Researcher: The target is the GGDEF domain-containing protein from Alteromonas, and the binder is a nanobody.
Target sequence: MKKALKSDSTSCVALLDVDNFKKINDRYGHLVGDEVLTTLTRTIQKRIRKSDKLCRYGGEEFLIYFSDTDQQSAKRILDELNASLPRRKLWSGTDQKFSVSFSSGLLDVNGETNLDTIIKACDDLLYKAKREGRARVAAFSF
Starting nanobody: QVQLVESGGGLVQAGGSLRLSCAASGSISNFIIMGWYRQAPGKQRELVAAIYRAGLTKYADSVKGRFTLSRDNAKNTVYLQMNSLKPEDTAVYYCNVLGYREYWGQGTQVTVSS

This is the structural model for those sequences.
Amino acid sequence: MKKALKSDSTSCVALLDVDNFKKINDRYGHLVGDEVLTTLTRTIQKRIRKSDKLCRYGGEEFLIYFSDTDQQSAKRILDELNASLPRRKLWSGTDQKFSVSFSSGLLDVNGETNLDTIIKACDDLLYKAKREGRARVAAFSF
Amino acid sequence: QVQLVESGGGLVQAGGSLRLSCAASGSISNFIIMGWYRQAPGKQRELVAAIYRAGLTKYADSVKGRFTLSRDNAKNTVYLQMNSLKPEDTAVYYCNVLGYREYWGQGTQVTVSS
């Protein structure tokens, strides 16, 4: 992640959070929660490019670096990812179907190399996405 | 509810300086991003400078090294210091605040004479 931030190319960073993850764990247990996280990881990995980076930032948070990708394009990718997540899936060890989604904060990072500052800015935008109804991207376009 | 009032515009000779102010009626310390846009006659509104609550600042290439964005949380005010002004900087300058909603000021005219 830090090496990629030194590029002078157009790049974006997104912080993602699985919507209602505590409720999923509380209702269905941590094994179902882990299956949700694994599903999200695989879905993201299939969609992003080899030059992009994905890391697990916390229990249910993911950090994506979109190399050589403008903010509009990165937002489309995130929206596609949300649309591609299972809907009304019967998860292992449950007898109820439920859908999974994530919220994200997205910003273009051209010229900025301080990862902590970038993550804090993404976190503020992620909070806005959650307040606006979840399952969406909050971004500030330049 | 946040209300934004811009001030500090006016007429200045090329090479001169102006300092724009944007005073907010609500708590500016809770904003996510605050910035300045400008719009010249017949052109689209364009970003000039922005500051994130987290401390990240960004500037349009055309103003880098000449303009400096700063904030004073005690006064609920952000400032745009514009140095080495050029005729092409002539525009209406708008304050913009992104919080849980987006807010725009009414604009302040900056005119740079050759």
Every structure and binding effect discussed here is a computer prediction, not a laboratory result. Residues are numbered sequentially along each chain, not by an antibody scheme. The first variant carries two replacements in CDR2, R53E and G55F. How does it compare with the starting design?

Modeller: It is expected to be a far weaker binder, so the starting design remains the current lead. There, the binder's Arg53 forms a salt bridge with the target's Asp124, while Gly55 only grazes Thr117. The model finds no reliable placement for the variant, so its new contacts are unknown. Glu53 would bring a negative charge towards Asp124, and repulsion may contribute. With both replacements made together, their shares can't be separated.

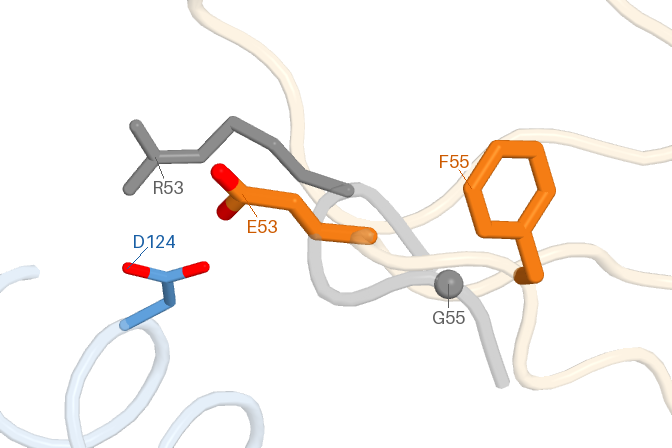
R53E and G55F, with the old side chains in gray, the new ones in orange and the target's Asp124 in blue, the variant laid onto the earlier pose. These views use one predicted model apiece and draw its polar contacts as dashes; only those that persist from model to model count as bonds in the text.

Researcher: Next is Y52K, also in CDR2. What happens when that tyrosine becomes a lysine?

Modeller: The variant is a poorer predicted binder, and the current lead stands. Tyr52 rests against Leu107 and Ala121 of the target, a largely apolar spot. No dependable pose emerges for Lys52. A likely reason for the loss is that a charged, flexible chain replaces an aromatic ring beside apolar neighbours.

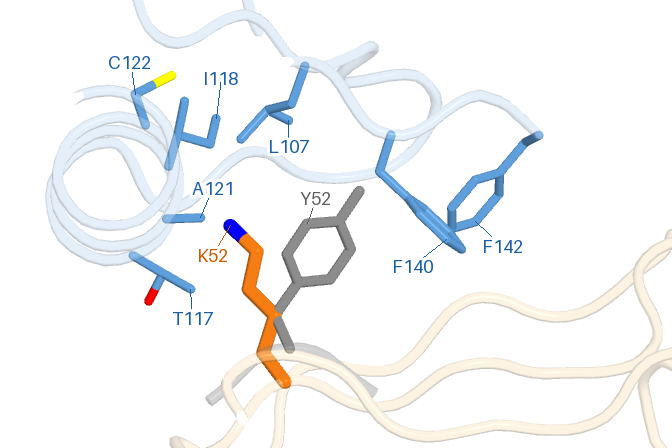
Y52K laid onto the earlier pose, beside target residues including Leu107 and Ala121.

Researcher: Moving to CDR3, what does Y100R do?

Modeller: This one is less likely to bind, by the model, and is not carried forward. In the current lead, Tyr100 lies against the target's Arg131. The variant's own pose is too uncertain to read, but a second arginine here would put two positive charges near each other, which plausibly hurts.

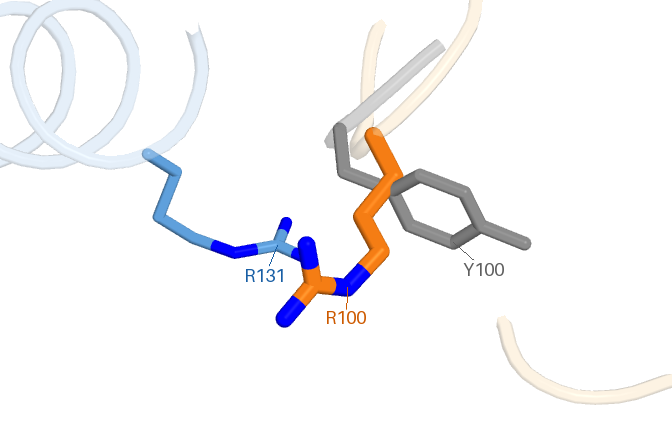
Y100R laid onto the earlier pose, with the target's Arg131.

Researcher: Now a pair in CDR1: I32L with I33Y. Both positions stay hydrophobic or aromatic. What is the result?

Modeller: Together they are computed to be unfavorable, so the current lead keeps both isoleucines. Ile32 contacts Asp124, Leu125 and Lys128 of the target, and Ile33 contacts Phe140. Without a trustworthy pose for the variant, the contacts don't show why it falls short, or which replacement matters more.

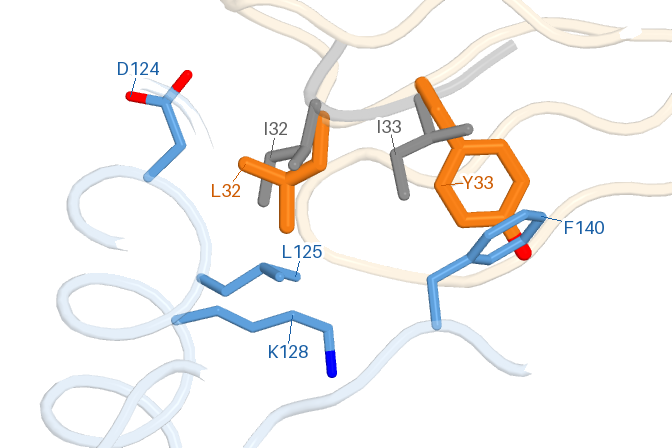
I32L and I33Y laid onto the earlier pose, with the target's Asp124, Leu125, Lys128 and Phe140.

Researcher: Back in CDR2, how does K58M fare?

Modeller: It is expected to be a weaker binder than the current lead, which is retained. Lys58 does several jobs: it makes a salt bridge with the target's Asp108, a hydrogen bond to that residue's backbone, and contact with Phe142. Methionine can still offer apolar contact but has no charge for Asp108, which probably explains the drop. The model doesn't place this variant with confidence.

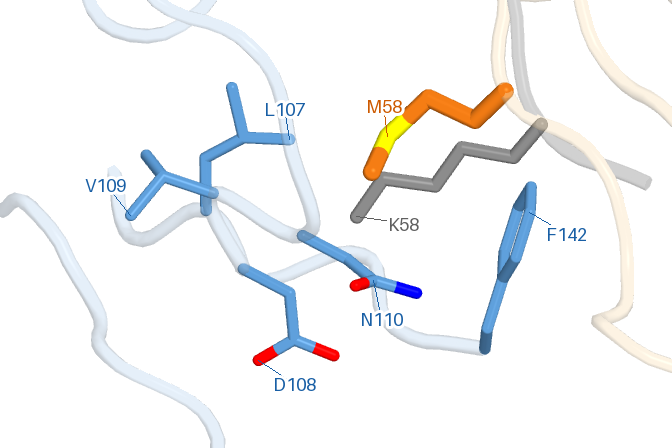
K58M beside target residues including Asp108 and Phe142.

Researcher: And K58V, a shorter apolar side chain at the same position?

Modeller: Another poorer predicted binder, and again the current lead is unchanged. Valine, like methionine, cannot replace lysine's salt bridge or side-chain hydrogen bond at Asp108. The pose is again unreliable, so this remains an inference, but two different apolar side chains now fall short here.

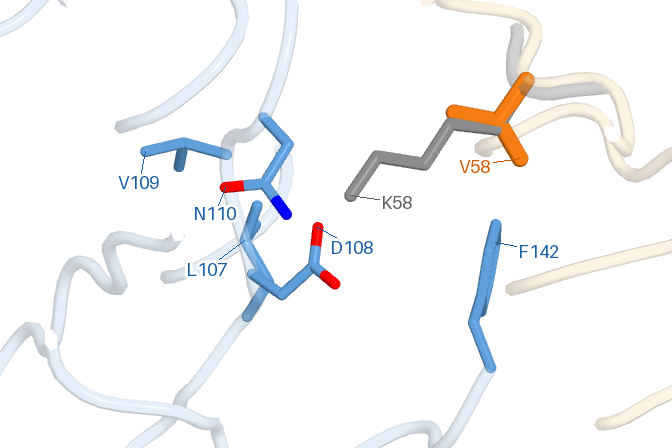
K58V laid onto the earlier pose, with target residues including Asp108 and Phe142.

Researcher: F31K swaps an aromatic residue for a charged one in CDR1. Where does that lead?

Modeller: To a better predicted binder, which becomes the current lead. Phe31 has no steady contact with the target. Lys31 forms a salt bridge with Asp123 and lies along Tyr127. Opposite charges meeting at Asp123 are the likely source of the gain. Nearby, Ser29 now touches Tyr127 and Ile33 reaches Asp124 and Leu125, though Ile32 loses Asp124 and Leu98 loses Lys128.

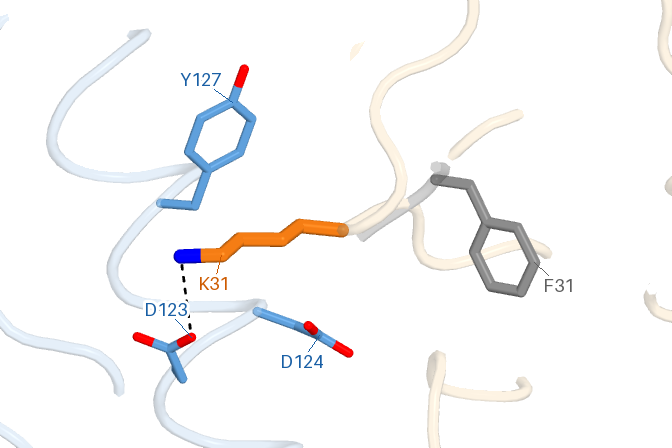
F31K in its new pose, with the old binder laid over it and the target's Asp123, Asp124 and Tyr127.

Researcher: On that background, two CDR2 replacements arrive together: Y52F and K58R. What do they do?

Modeller: The pair is computed to be favorable, and this variant is the new current lead. Tyr52 was contacting Leu107, Ala121 and Leu125; Phe52 instead meets Ala121, Asp124, Leu125 and Phe140. Lys58 had kept its hydrogen bond to the backbone of Asp108, and Arg58 keeps it too, adding a salt bridge with Asp108 and contacts with Asn110 and Phe140. A less polar ring among mostly apolar neighbours and a positive charge at an acid both make sense, but this variant cannot apportion the credit.

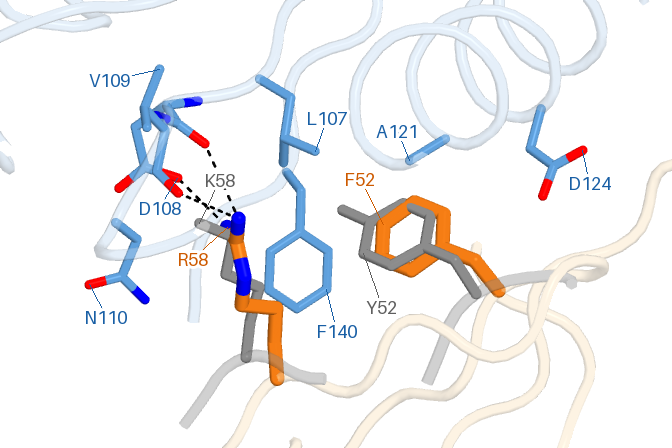
Y52F and K58R, with target residues including Asp108, Ala121, Asp124 and Phe140.

Researcher: What about L56Q in CDR2 combined with G99L in CDR3?

Modeller: That variant is less likely to bind, by the model, so the current lead holds. Leu56 sits against the target's Thr117, whereas Gln56 makes only slight contact with Thr117 and Ala121. Leu99 actually gains, reaching Lys128, Arg131 and Glu132 where Gly99 made glancing contact. Extra contact there evidently doesn't rescue the variant. Weaker packing by the polar Gln56 may matter, but the two effects are not isolated.

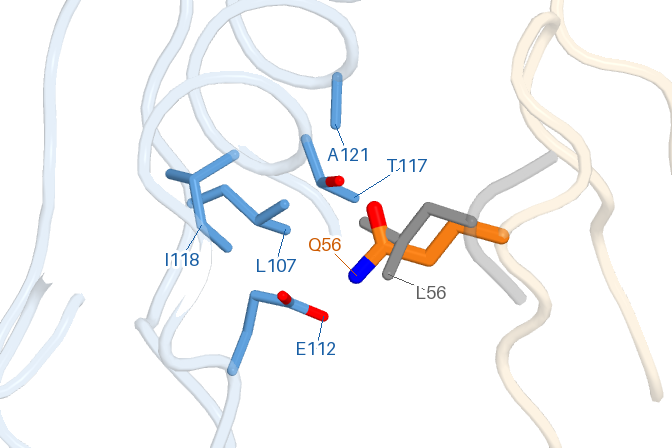
L56Q, with target residues including Thr117 and Ala121.

Researcher: Tyr100 comes up again, this time as Y100D. Does a negative charge change the picture?

Modeller: Hardly: the predicted binding is about the same, and the current lead stays in place. Tyr100 touches Arg131 only lightly in this lead; at Asp100, the binder's backbone hydrogen-bonds to Arg131. Ile32 and Ile33 gain contacts, but Lys31 loses its salt bridge with Asp123 and Ser29 lets go of Tyr127. These gains and losses may roughly cancel.

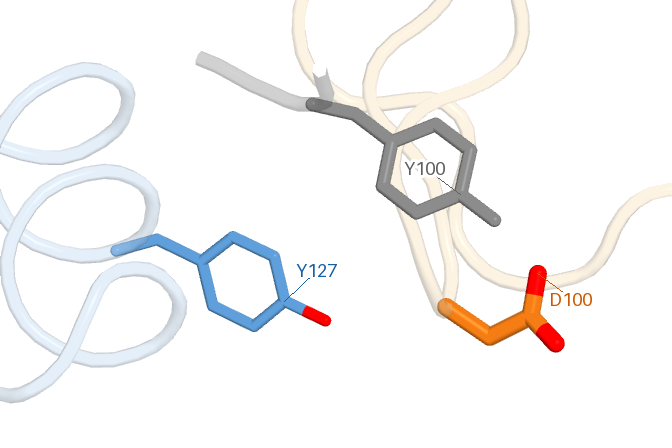
Y100D in its new pose, with the old binder laid over it and the target's Tyr127.

Researcher: Then I33V in CDR1 together with L98T in CDR3. How does this variant do?

Modeller: Far worse than the current lead in predicted binding, so neither replacement is kept. Ile33 had contacted Asp124 and Leu125, but Val33 just brushes Phe140. Leu98 had lain against Phe140, while Thr98 meets Lys128 instead. Phe52 also loses Asp124, and Arg53 loses a salt bridge with Asp123. Smaller or more polar side chains may fill this surface less well, though the blame cannot be divided.

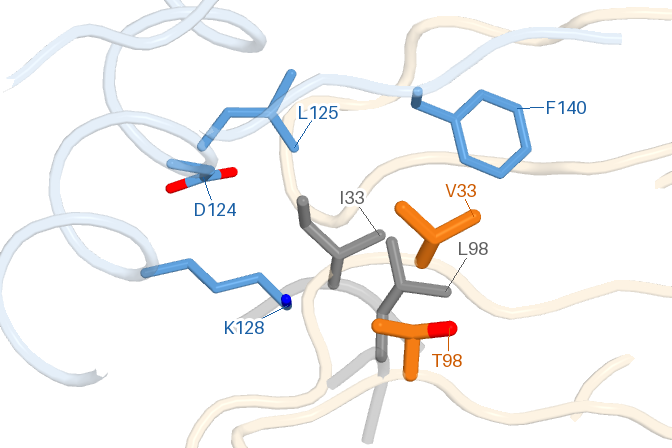
I33V and L98T, with the target's Asp124, Leu125, Lys128 and Phe140.

Researcher: Try position 33 alone, then: I33S.

Modeller: I33S is a poorer predicted binder, and Ile33 stays in the current lead. Ser33 hydrogen-bonds to the target's Asp124 but gives up the contact with Leu125. Lys31 also loses its salt bridge with Asp123, and Ser29 its contacts with Tyr127. One new hydrogen bond apparently doesn't repay the lost apolar contact and the changes around it.

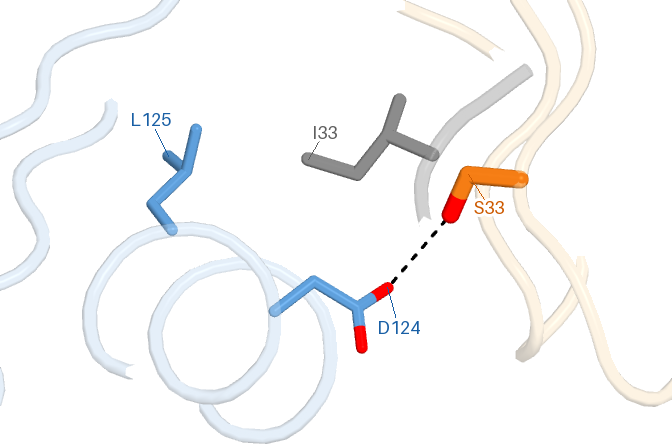
I33S, with the target's Asp124 and Leu125.

Researcher: Phe52 arrived as half of a pair. What does F52L show?

Modeller: It is expected to bind less strongly than the current lead, which keeps Phe52. Leu52 still contacts Ala121 and Phe140 but no longer Asp124 or Leu125. The smaller, non-aromatic side chain probably covers less of the surface. The Lys31 salt bridge with Asp123 disappears here as well, so position 52 may not account for the whole loss.

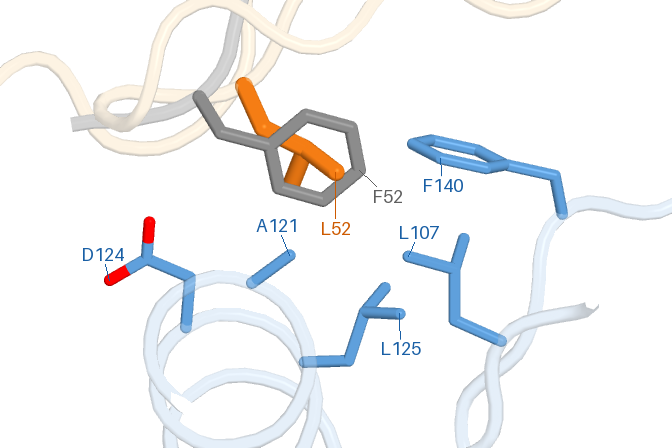
F52L, with target residues including Ala121, Asp124, Leu125 and Phe140.

Researcher: And L56M, which keeps position 56 apolar?

Modeller: No real change in predicted binding, so the current lead is not replaced. Met56 retains Thr117 and adds Leu107 and Ala121, yet those extra contacts bring no clear benefit. Both side chains are apolar and similar in size, which fits the near-tie.

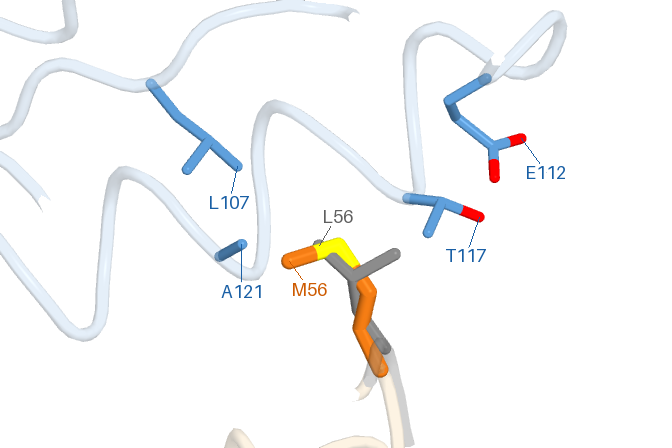
L56M, with the target's Leu107, Glu112, Thr117 and Ala121.

Researcher: R53S removes a positive charge from CDR2. What follows?

Modeller: A stronger predicted binder, and the new current lead. Arg53 makes salt bridges with Asp123 and Asp124, plus a backbone hydrogen bond to Asp124. Ser53 keeps that backbone bond and adds one from its side chain to Asp124. The contacts alone don't explain why losing two salt bridges helps; perhaps a small polar side chain meets the acid at less cost than a long charged one. Lys31 remains against Asp123.

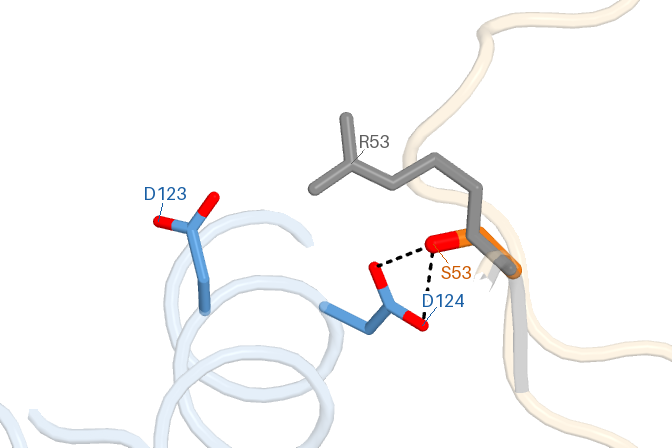
R53S, with the target's Asp123 and Asp124.

Researcher: With serine now at 53, what does S53L do?

Modeller: It is computed to be strongly unfavorable, leaving the current lead with Ser53. Leu53 preserves the backbone hydrogen bond to Asp124 but cannot make the side-chain one. An apolar group facing an acid is a plausible cause. Contacts farther away also go, including those of Leu98 and Tyr100 with Arg131.

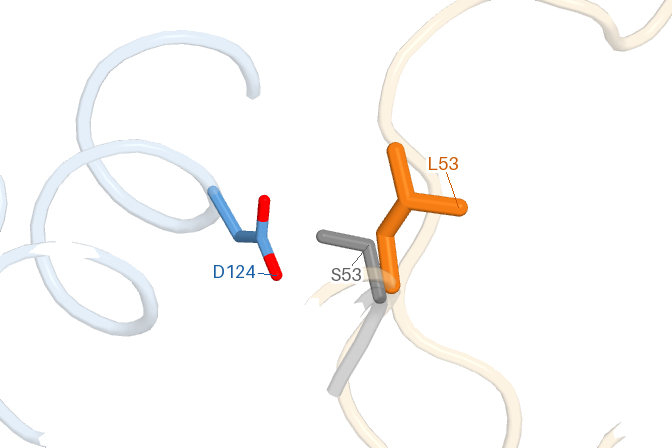
S53L, with the target's Asp124.

Researcher: How about R58W, trading arginine for a large aromatic?

Modeller: The model expects a far weaker binder, so Arg58 is retained in the current lead. Trp58 still touches Phe140 and Phe142, but the salt bridge and hydrogen bond to Asp108 vanish, along with contacts to Leu107 and Asn110. The binder also shifts, and Leu47 and Ala60 lose Phe142. Aromatic bulk seems unable to stand in for positive charge here.

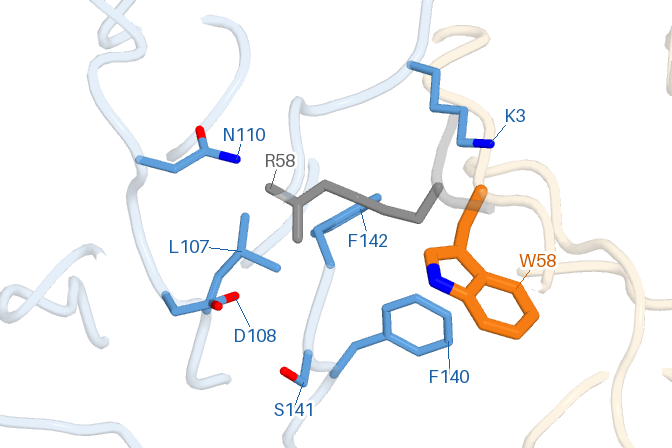
R58W, with target residues including Asp108, Asn110, Phe140 and Phe142.

Researcher: Finally for CDR1, S29N. Does it alter anything?

Modeller: Predicted binding is essentially level, so the current lead keeps Ser29. Asn29 holds the contact with the target's Tyr127 and adds a hydrogen bond to it, but this brings no clear advantage.

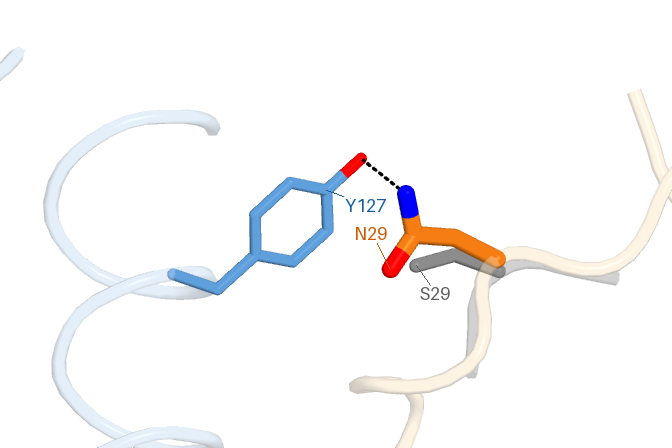
S29N, with the target's Tyr127.

Researcher: Which design finishes ahead, and what does it teach about this target?

Modeller: The best is the variant that gained R53S, carrying F31K, Y52F, K58R and R53S relative to the start. It is predicted to bind far better than the starting design, with a confidently modelled interface.
Final design: QVQLVESGGGLVQAGGSLRLSCAASGSISNKIIMGWYRQAPGKQRELVAAIFSAGLTRYADSVKGRFTLSRDNAKNTVYLQMNSLKPEDTAVYYCNVLGYREYWGQGTQVTVSS

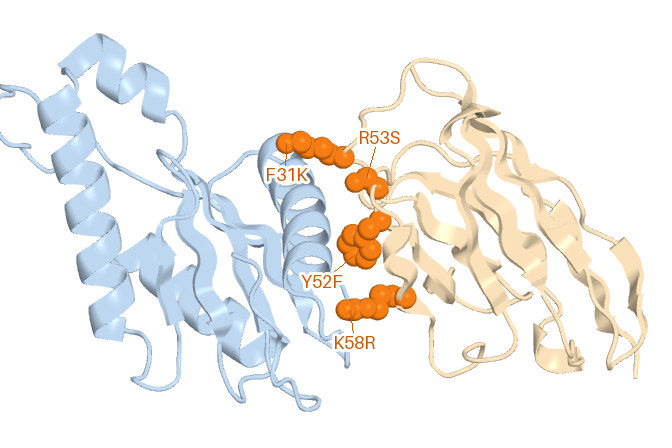
The whole final complex, target in pale blue and binder in pale orange, with the side chains that differ from the start as orange spheres.

Researcher: So what does this target want from a binder?

Modeller: The predictions favor positive charge at two places: Lys31 facing Asp123, and Arg58 facing Asp108. At 58, methionine, valine and tryptophan all fall short. Position 52 favors phenylalanine among mostly apolar neighbours; lysine and leucine both do worse, while the gain over tyrosine came alongside K58R. Position 53 favors a small polar serine beside Asp124. Leucine is much poorer there, and glutamate looks risky, though it was tried only with G55F.

Isoleucine is the best choice seen at 33, where serine alone is worse; the valine and tyrosine results are clouded by partner replacements. Position 56 accepts leucine or methionine, with glutamine doubtful for the same reason. Position 100 tolerates tyrosine or aspartate near Arg131 but not arginine, and position 29 takes serine or asparagine equally well. Overall, the predictions favor matching the target's acids with positive or small polar groups, keeping apolar side chains on its apolar patches, and not counting on extra contacts alone to improve binding.